# Nanobody variants against ribonuclease P protein component

Target, ribonuclease P protein component from Micrococcaceae: MLPQHQRIRTAAQFSDTQRSGSRFGNRNVVVSANIRTDAAEAPRAGFIVSKAVGNAVTRNRVKRRLRAIVTEVFDRDLGVDLSDGSIDLVVRALPASAHLDFDDLRESTTHAVHGALRKFMRRGQ

Starting nanobody, numbered sequentially along the chain: QLQLVESGGGLVQAGGSMRLSCAASRNIIDFVMGWHRQAPGKQRELVAKIVGGRTYYADSVKGRFTISRDNTKNTVYLQMNSLKVEDTAVYYCAAADIPTGKSYWGQGTQVTVSS

A model of the two together, with the target as the first chain:
Amino acid sequence: MLPQHQRIRTAAQFSDTQRSGSRFGNRNVVVSANIRTDAAEAPRAGFIVSKAVGNAVTRNRVKRRLRAIVTEVFDRDLGVDLSDGSIDLVVRALPASAHLDFDDLRESTTHAVHGALRKFMRRGQ
Amino acid sequence: QLQLVESGGGLVQAGGSMRLSCAASRNIIDFVMGWHRQAPGKQRELVAKIVGGRTYYADSVKGRFTISRDNTKNTVYLQMNSLKVEDTAVYYCAAADIPTGKSYWGQGTQVTVSS
């Protein structure tokens, strides 16, 4: 579970990440990633799970699974120590994400996170 | 893996300029590239880094140093102007792969600023 200081919670934070970041998606999720170089902070993530994904029970389940996956990704080495950058992720669930088992959702989400980060690194070069 | 080799260091008078180069053994487009320095008796400190075309500088060098990269040559540069005796240090090139967190370091080049 993501600690509070690693959660994107305000509309401004979501908008900043989506506007300033790079977007990468697949059938199941779309990730926006931004790397801020002005502070050495822990990475942060926010989640968007709209009514198109399902009913409230389904949406809450998808959100919990995406949080668990991103916690794993943050723990496993996003290069936070080495980059001295603050990574902000916004993960949007697409309707298909509700029908995956956890391992497939992890693979799909990790793929999108890495794609968004690589796209960000190549932007402006 | 990734090998980094610094060059361009040496002796320079205060107020002078010097350009450091860091040659990478392969493509660096997906890496955060940076320069760190270690003065005698001090801990290594970040001097400058470049992340996806954006740059960051330590306050002590802001306005005097410029980091740049040439991805076609797999090379990173540090242009150092208005050098001070306090800039005397071993300068290290560093690379970090964001998704994996792996870091790579050069062996360093000495910069000595004399008054």
């Amino acid at each position: 579970m993501l600690p509070q200081h690693q959660r994107i919670r305000t509309a401004a934070q979501f908008s900043d990440t989506q506007r300033s970041g790079s977007r990468f998606g697949n059938r199941n999720v779309v990730v926006s990633a931004n790397i801020r170089t002005d502070a050495a902070e822990a990475p942060r993530a926010g989640f968007i799970v709209s009514k198109a994904v399902g009913n409230a029970v389904t949406r809450n389940r998808v959100k919990r699974r995406l949080r668990a996956i991103v916690t794993e990704v943050f723990d496993r080495d996003l290069g936070v120590d080495l980059s001295d950058g603050s990574i902000d992720l916004v993960v949007r669930a697409l309707p298909a994400s509700a029908h995956l088992d956890f391992d497939d959702l992890r693979e799909s989400t990790t793929h999108a996170v890495h794609g968004a980060l690589r796209k960000f690194m190549r932007r402006g070069q | 893996q990734l090998q980094l080799v610094e060059s361009g260091g040496g002796l320079v008078q205060a107020g002078g300029s010097m350009r450091l180069s860091c040659a990478a053994s392969r493509n660096i487009i997906d890496f955060v590239m940076g320069w760190h320095r270690q003065a005698p008796g001090k801990q290594r400190e970040l001097v400058a880094k470049i992340v996806g075309g954006r740059t960051y500088y330590a306050d002590s060098v802001k306005g005097r140093f410029t980091i740049s990269r040439d991805n076609t040559k797999n090379t990173v540069y540090l242009q150092m102007n208005s050098l001070k005796v306090e800039d005397t240090a071993v300068y290290y090139c560093a690379a970090a792969d964001i998704p994996t967190g792996k870091s790579y370091w050069g062996q360093g080049t000495q910069v000595t600023v004399s008054s």

All structures and binding outcomes here are computed; none is measured.

## Glycine 52 to aspartate

Once glycine 52 becomes aspartate, the predicted interaction is severely undermined. In the reference, currently the starting design, this CDR2 glycine grazes target Phe120, Met121 and the tail from Arg123 to Gln125. The variant has no reliable pose, possibly because a side chain cannot fit there.

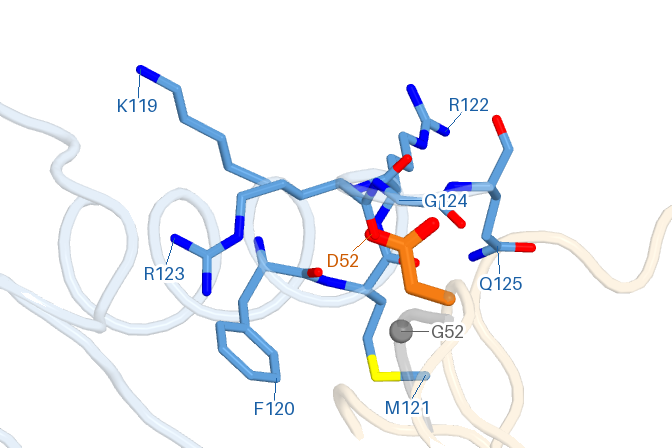
Glycine 52 to aspartate, overlaid on the reference pose near target Phe120 and Met121, with the old residue gray, the new orange and the target blue. These views use one predicted model apiece and draw its polar contacts as dashes; the text counts only contacts that most of the models share.

## Valine 32 to methionine, lysine 49 to threonine, glycine 52 to tyrosine

This variant versus the reference: modelled binding is far weaker. Originally, binder Val32 rests against target Met121, and binder Lys49 hydrogen-bonds to the target's Ser83 backbone. The variant cannot be placed with confidence. Crowding at position 52 is plausible, but no swap is isolated.

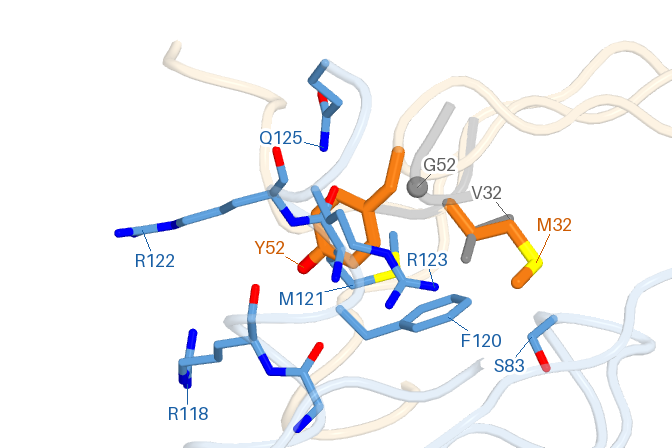
Glycine 52 to tyrosine and valine 32 to methionine, overlaid on the reference pose near target Phe120 and Met121.

## Isoleucine 29 to threonine, lysine 49 to arginine, isoleucine 98 to glutamine

Together, these swaps seem to hurt predicted binding badly, leaving no dependable pose. In the reference, binder Ile29 leans on target Arg122, while CDR3 Ile98 nestles among target Ile35, Ile87 and Leu117. Polar glutamine may suit that hydrophobic patch poorly, though either accompanying swap could contribute.

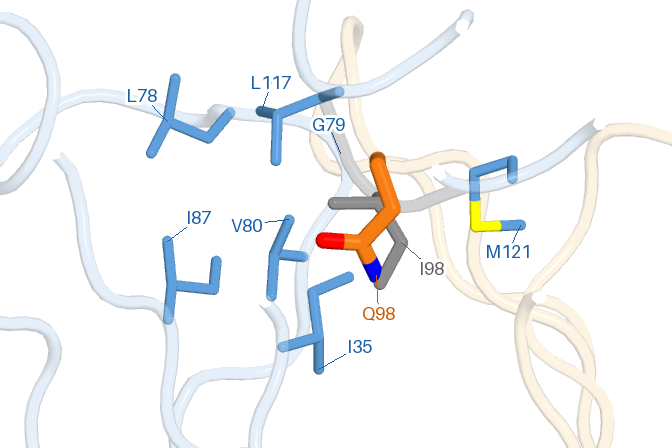
Isoleucine 98 to glutamine, with target Ile35, Ile87 and Leu117.

## Arginine 54 to isoleucine

The arginine 54 to isoleucine variant is predicted to be roughly affinity-preserving, and the reference stays. CDR2 Arg54 hydrogen-bonds to the target's Ile35 backbone and lies against its Phe120; isoleucine meets target Thr37 instead. Binder Ile98 loses target Ile35, while binder Pro99 gains a backbone hydrogen bond to target His114. These changes may offset each other.

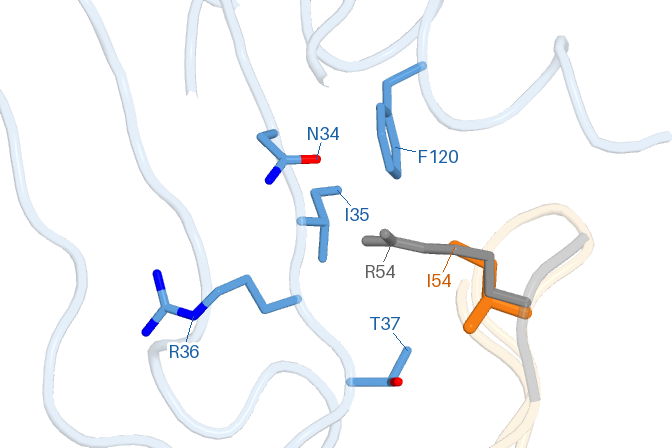
Arginine 54 to isoleucine, with target Ile35, Thr37 and Phe120.

## Isoleucine 98 to aspartate

Carrying isoleucine 98 to aspartate, the binder is expected to attach far less firmly. No trustworthy pose emerges. Burying a carboxylate among target Ile35, Ile87 and Leu117 would strip away its water and sacrifice hydrophobic packing, a likely explanation.

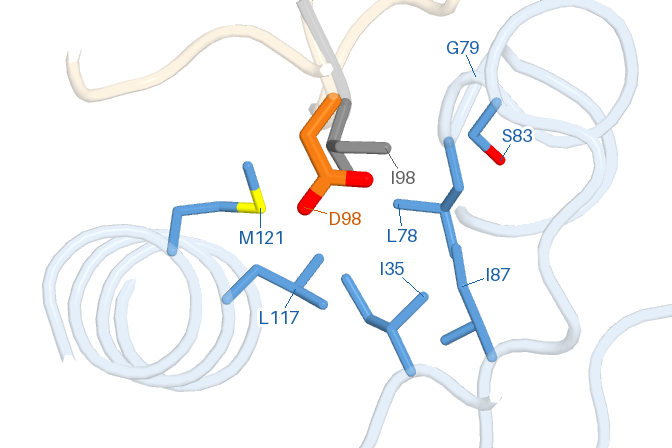
Isoleucine 98 to aspartate, overlaid on the reference pose near target Ile35, Ile87 and Leu117.

## Isoleucine 29 to threonine

Isoleucine 29 to threonine alone is expected to leave affinity about intact, and is not carried forward. This CDR1 position loses its packing against target Arg122 but keeps its backbone hydrogen bond to target Gln125, suggesting that the larger side chain adds little.

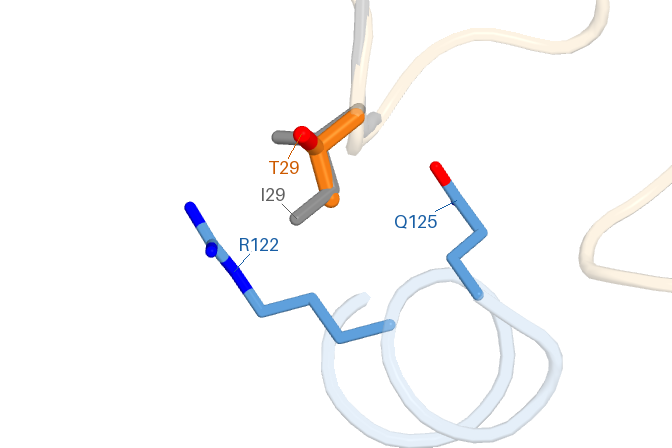
Isoleucine 29 to threonine, with target Arg122 and Gln125.

## Aspartate 30 to lysine, glycine 52 to tryptophan, serine 103 to glutamate

Once these swaps are made, the modelled interaction is greatly weakened and the pose becomes uncertain. In the reference, binder Asp30 forms salt bridges with target Arg118 and Arg122, and binder Ser103 contacts target Leu82. Repulsion at 30, bulk at 52 and charge beside a leucine could each be responsible.

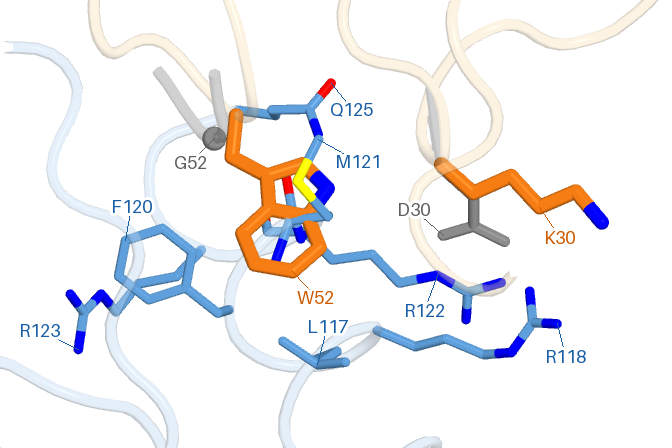
Glycine 52 to tryptophan and aspartate 30 to lysine, overlaid on the reference pose near target Arg118, Met121 and Arg122.

## Aspartate 30 to tryptophan

Aspartate 30 to tryptophan versus the reference: predicted binding is weaker. The new contacts cannot be read reliably, but a neutral indole cannot replace the salt bridges to target Arg118 and Arg122. That positive helix face probably prefers an acid.

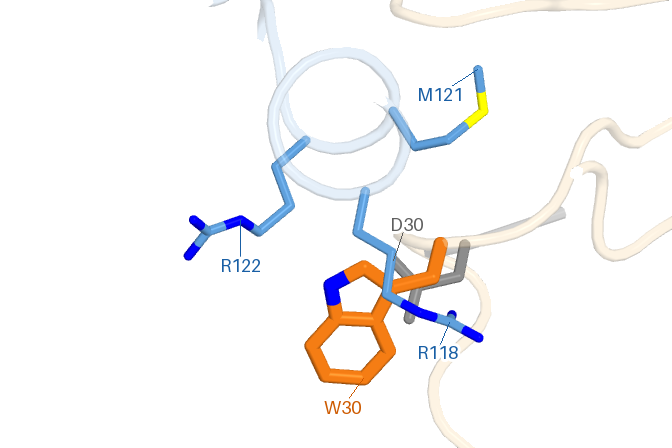
Aspartate 30 to tryptophan, with target Arg118, Met121 and Arg122.

## Glycine 52 to threonine

Glycine 52 to threonine seems to hurt computed binding severely. Even this modest, neutral side chain leaves no convincing pose. The close approach to the end of the target helix may require glycine's small size or its unusual backbone freedom.

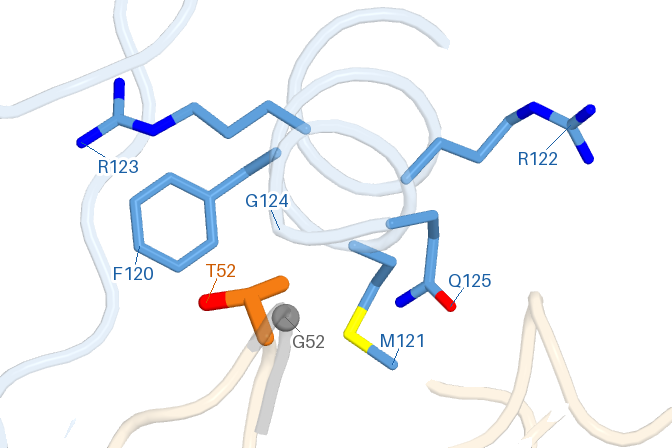
Glycine 52 to threonine, with target Phe120 through Gln125.

## Proline 99 to leucine

The proline 99 to leucine variant is predicted to be strongly affinity-enhancing and becomes the reference. CDR3 Pro99 packs only against target His114, whereas leucine also reaches Leu117 and Arg118, plausibly covering more of the helix's nonpolar surface.

Elsewhere, binder Arg54 gains hydrogen bonds to target Asn34 and the Ser20 backbone, while approaching the target's like-charged Arg123. Binder Arg69 loses its hydrogen bond to target Gln125.

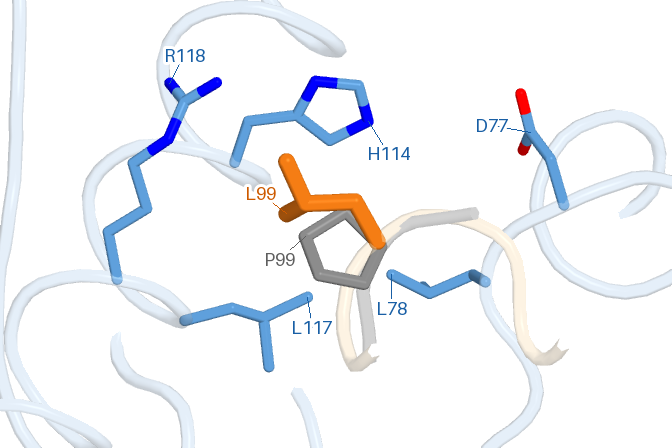
Proline 99 to leucine, with target His114, Leu117 and Arg118.

## Aspartate 30 to glutamate, phenylalanine 31 to tyrosine, glycine 53 to valine

Carrying these swaps, the binder is predicted to attach more firmly, and all three join Leu99 in the reference. Just before this change, binder Asp30 pairs only with target Arg122; the longer glutamate packs and forms salt bridges with both Arg118 and Arg122.

Binder position 31 still only brushes target Met121. Binder Gly53 skims target Arg123, whereas valine settles against target Gly124. Binder His36 and Ala96 gain contact with target Leu82, and binder Lys49 releases target Asp84. Better charge pairing and added packing could both help, but cannot be separated.

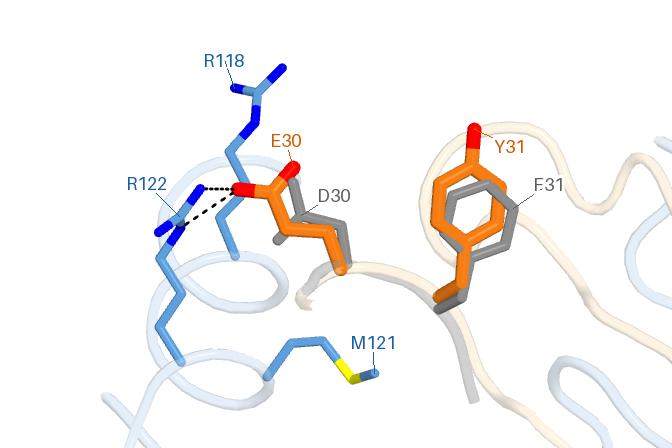
Aspartate 30 to glutamate and phenylalanine 31 to tyrosine, with target Arg118, Met121 and Arg122.

## Methionine 33 to proline

Methionine 33 to proline is expected to lower affinity. Binder Met33 only grazes target Leu82, and proline makes no lasting contact. However, binder His36 and Lys49 lose target Leu82, and binder Val51 loses target Met121, although Lys49 regains target Asp84. Proline may distort the backbone supporting these neighbours.

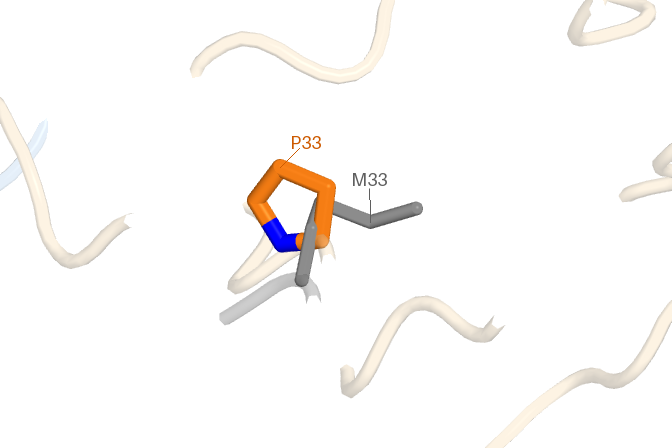
Methionine 33 to proline, with no target residue near enough to draw.

## Glutamate 30 to aspartate, valine 32 to serine, glycine 101 to asparagine

Once these swaps are in, the predicted interaction is undermined. Binder Asp30 keeps both salt bridges but loses packing against the target arginines, and binder Ser32 loosens valine's contact with target Leu82. Binder Asn101, like glycine, merely skirts the target loop around Asp77. The lost packing may outweigh new contacts from binder Ser103 and Trp105 to target Val80.

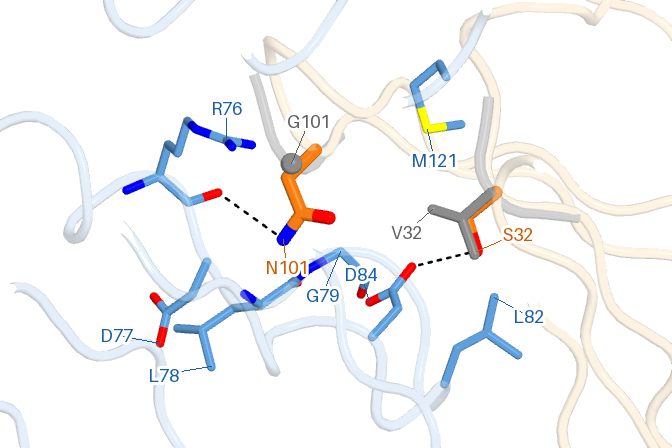
Glycine 101 to asparagine and valine 32 to serine, with target Asp77, Leu82 and Met121.

## Tyrosine 31 to asparagine, tyrosine 56 to phenylalanine, alanine 96 to lysine

Against the reference, this variant is modelled to bind more weakly. Binder positions 31 and 56 keep their contacts, a faint one with target Met121 and packing with target Thr37, respectively. Binder Lys96 trades alanine's contact with target Leu82 for salt bridges to target Asp81 and Asp84 and a hydrogen bond to the Gly79 backbone.

Binder Lys49 gains hydrogen bonds to that loop but, like binder His36, loses Leu82, while binder Val53 leaves target Gly124. Added polar contacts apparently fail to repay the lost packing.

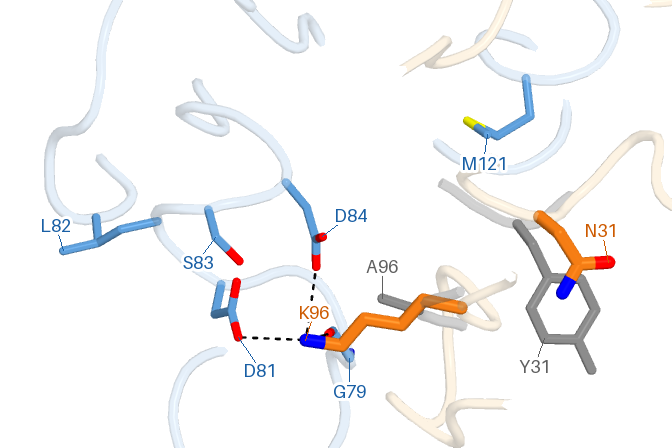
Alanine 96 to lysine and tyrosine 31 to asparagine, with target Asp81, Leu82, Asp84 and Met121.

## Tyrosine 31 to histidine, arginine 54 to leucine, glycine 101 to glutamate

These swaps seem to hurt predicted binding. Binder Leu54 rests on target Thr37 and Phe120 but lacks arginine's hydrogen bonds. Binder Glu101 meets target Arg76, and binder His31 remains peripheral. The lost bonds may matter, yet isoleucine is tolerated at 54 in the starting design, so the cause stays open.

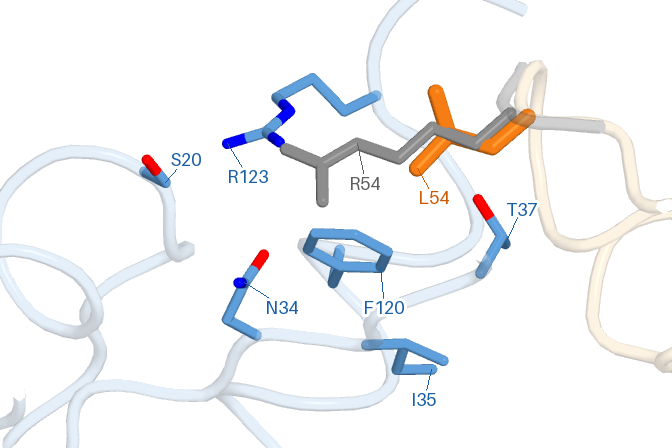
Arginine 54 to leucine, with target Ser20, Asn34, Ile35, Thr37 and Phe120.

## Aspartate 97 to tyrosine

The aspartate 97 to tyrosine variant is computed to be affinity-enhancing and becomes the reference. CDR3 Asp97 has no persistent target contact, and tyrosine only brushes target Arg118, so the contacts do not explain the gain.

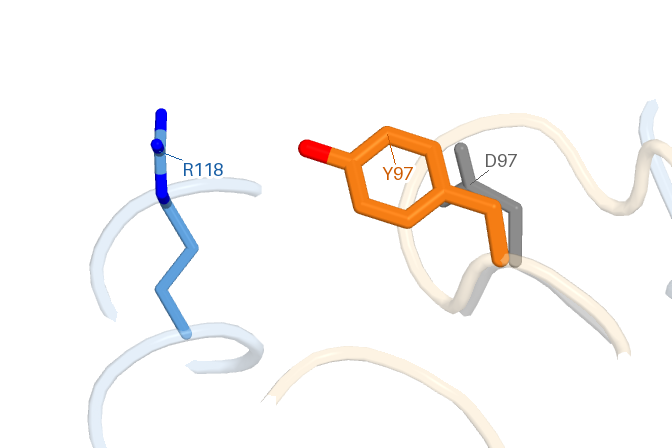
Aspartate 97 to tyrosine, with target Arg118.

## Arginine 54 to lysine

Carrying arginine 54 to lysine, the binder is expected to attach about as firmly, and arginine stays. Lysine retains the hydrogen bond to the target's Ile35 backbone and the contact with its Phe120. It loses the bonds to target Ser20 and Asn34 but avoids target Arg123, perhaps an even trade.

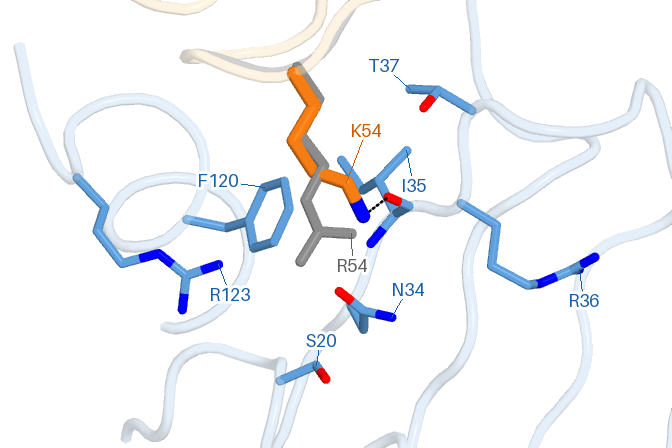
Arginine 54 to lysine, with target Ser20, Asn34, Ile35, Phe120 and Arg123.

## The final design and what the target favors

The best design combines aspartate 30 to glutamate, phenylalanine 31 to tyrosine, glycine 53 to valine, aspartate 97 to tyrosine and proline 99 to leucine. It has a confidently modelled interface and is predicted to bind far better than the start.

Final sequence: QLQLVESGGGLVQAGGSMRLSCAASRNIIEYVMGWHRQAPGKQRELVAKIVGVRTYYADSVKGRFTISRDNTKNTVYLQMNSLKVEDTAVYYCAAAYILTGKSYWGQGTQVTVSS

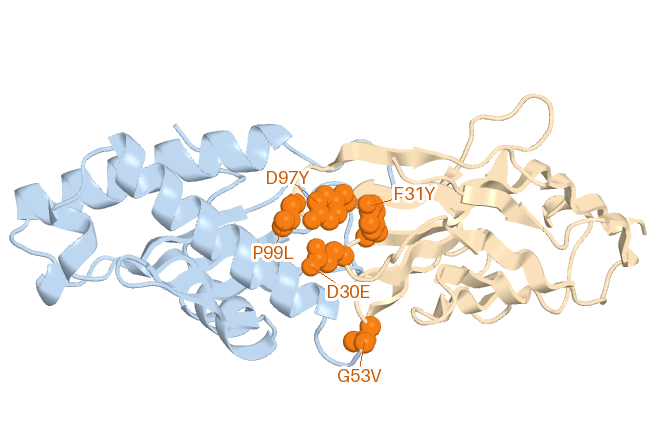
The final complex, with the target pale blue, the binder pale orange and the changed side chains as orange spheres.

The predictions favor hydrophobic side chains at binder positions 98 and 99: isoleucine against target Ile35, Leu117 and Met121, and leucine across target His114, Leu117 and Arg118. They also favor an acid at binder position 30, possibly best as glutamate, facing target Arg118 and Arg122. Nonpolar packing around target Leu82 appears worth preserving, and binder Tyr97 is preferred over aspartate for unclear reasons. Binder positions 29 and 54 tolerate some change.

On the binder, the predictions argue against replacing Gly52, putting an acid at 98, removing the acid at 30 or introducing proline at 33. Extra salt bridges alone do not guarantee better predicted binding.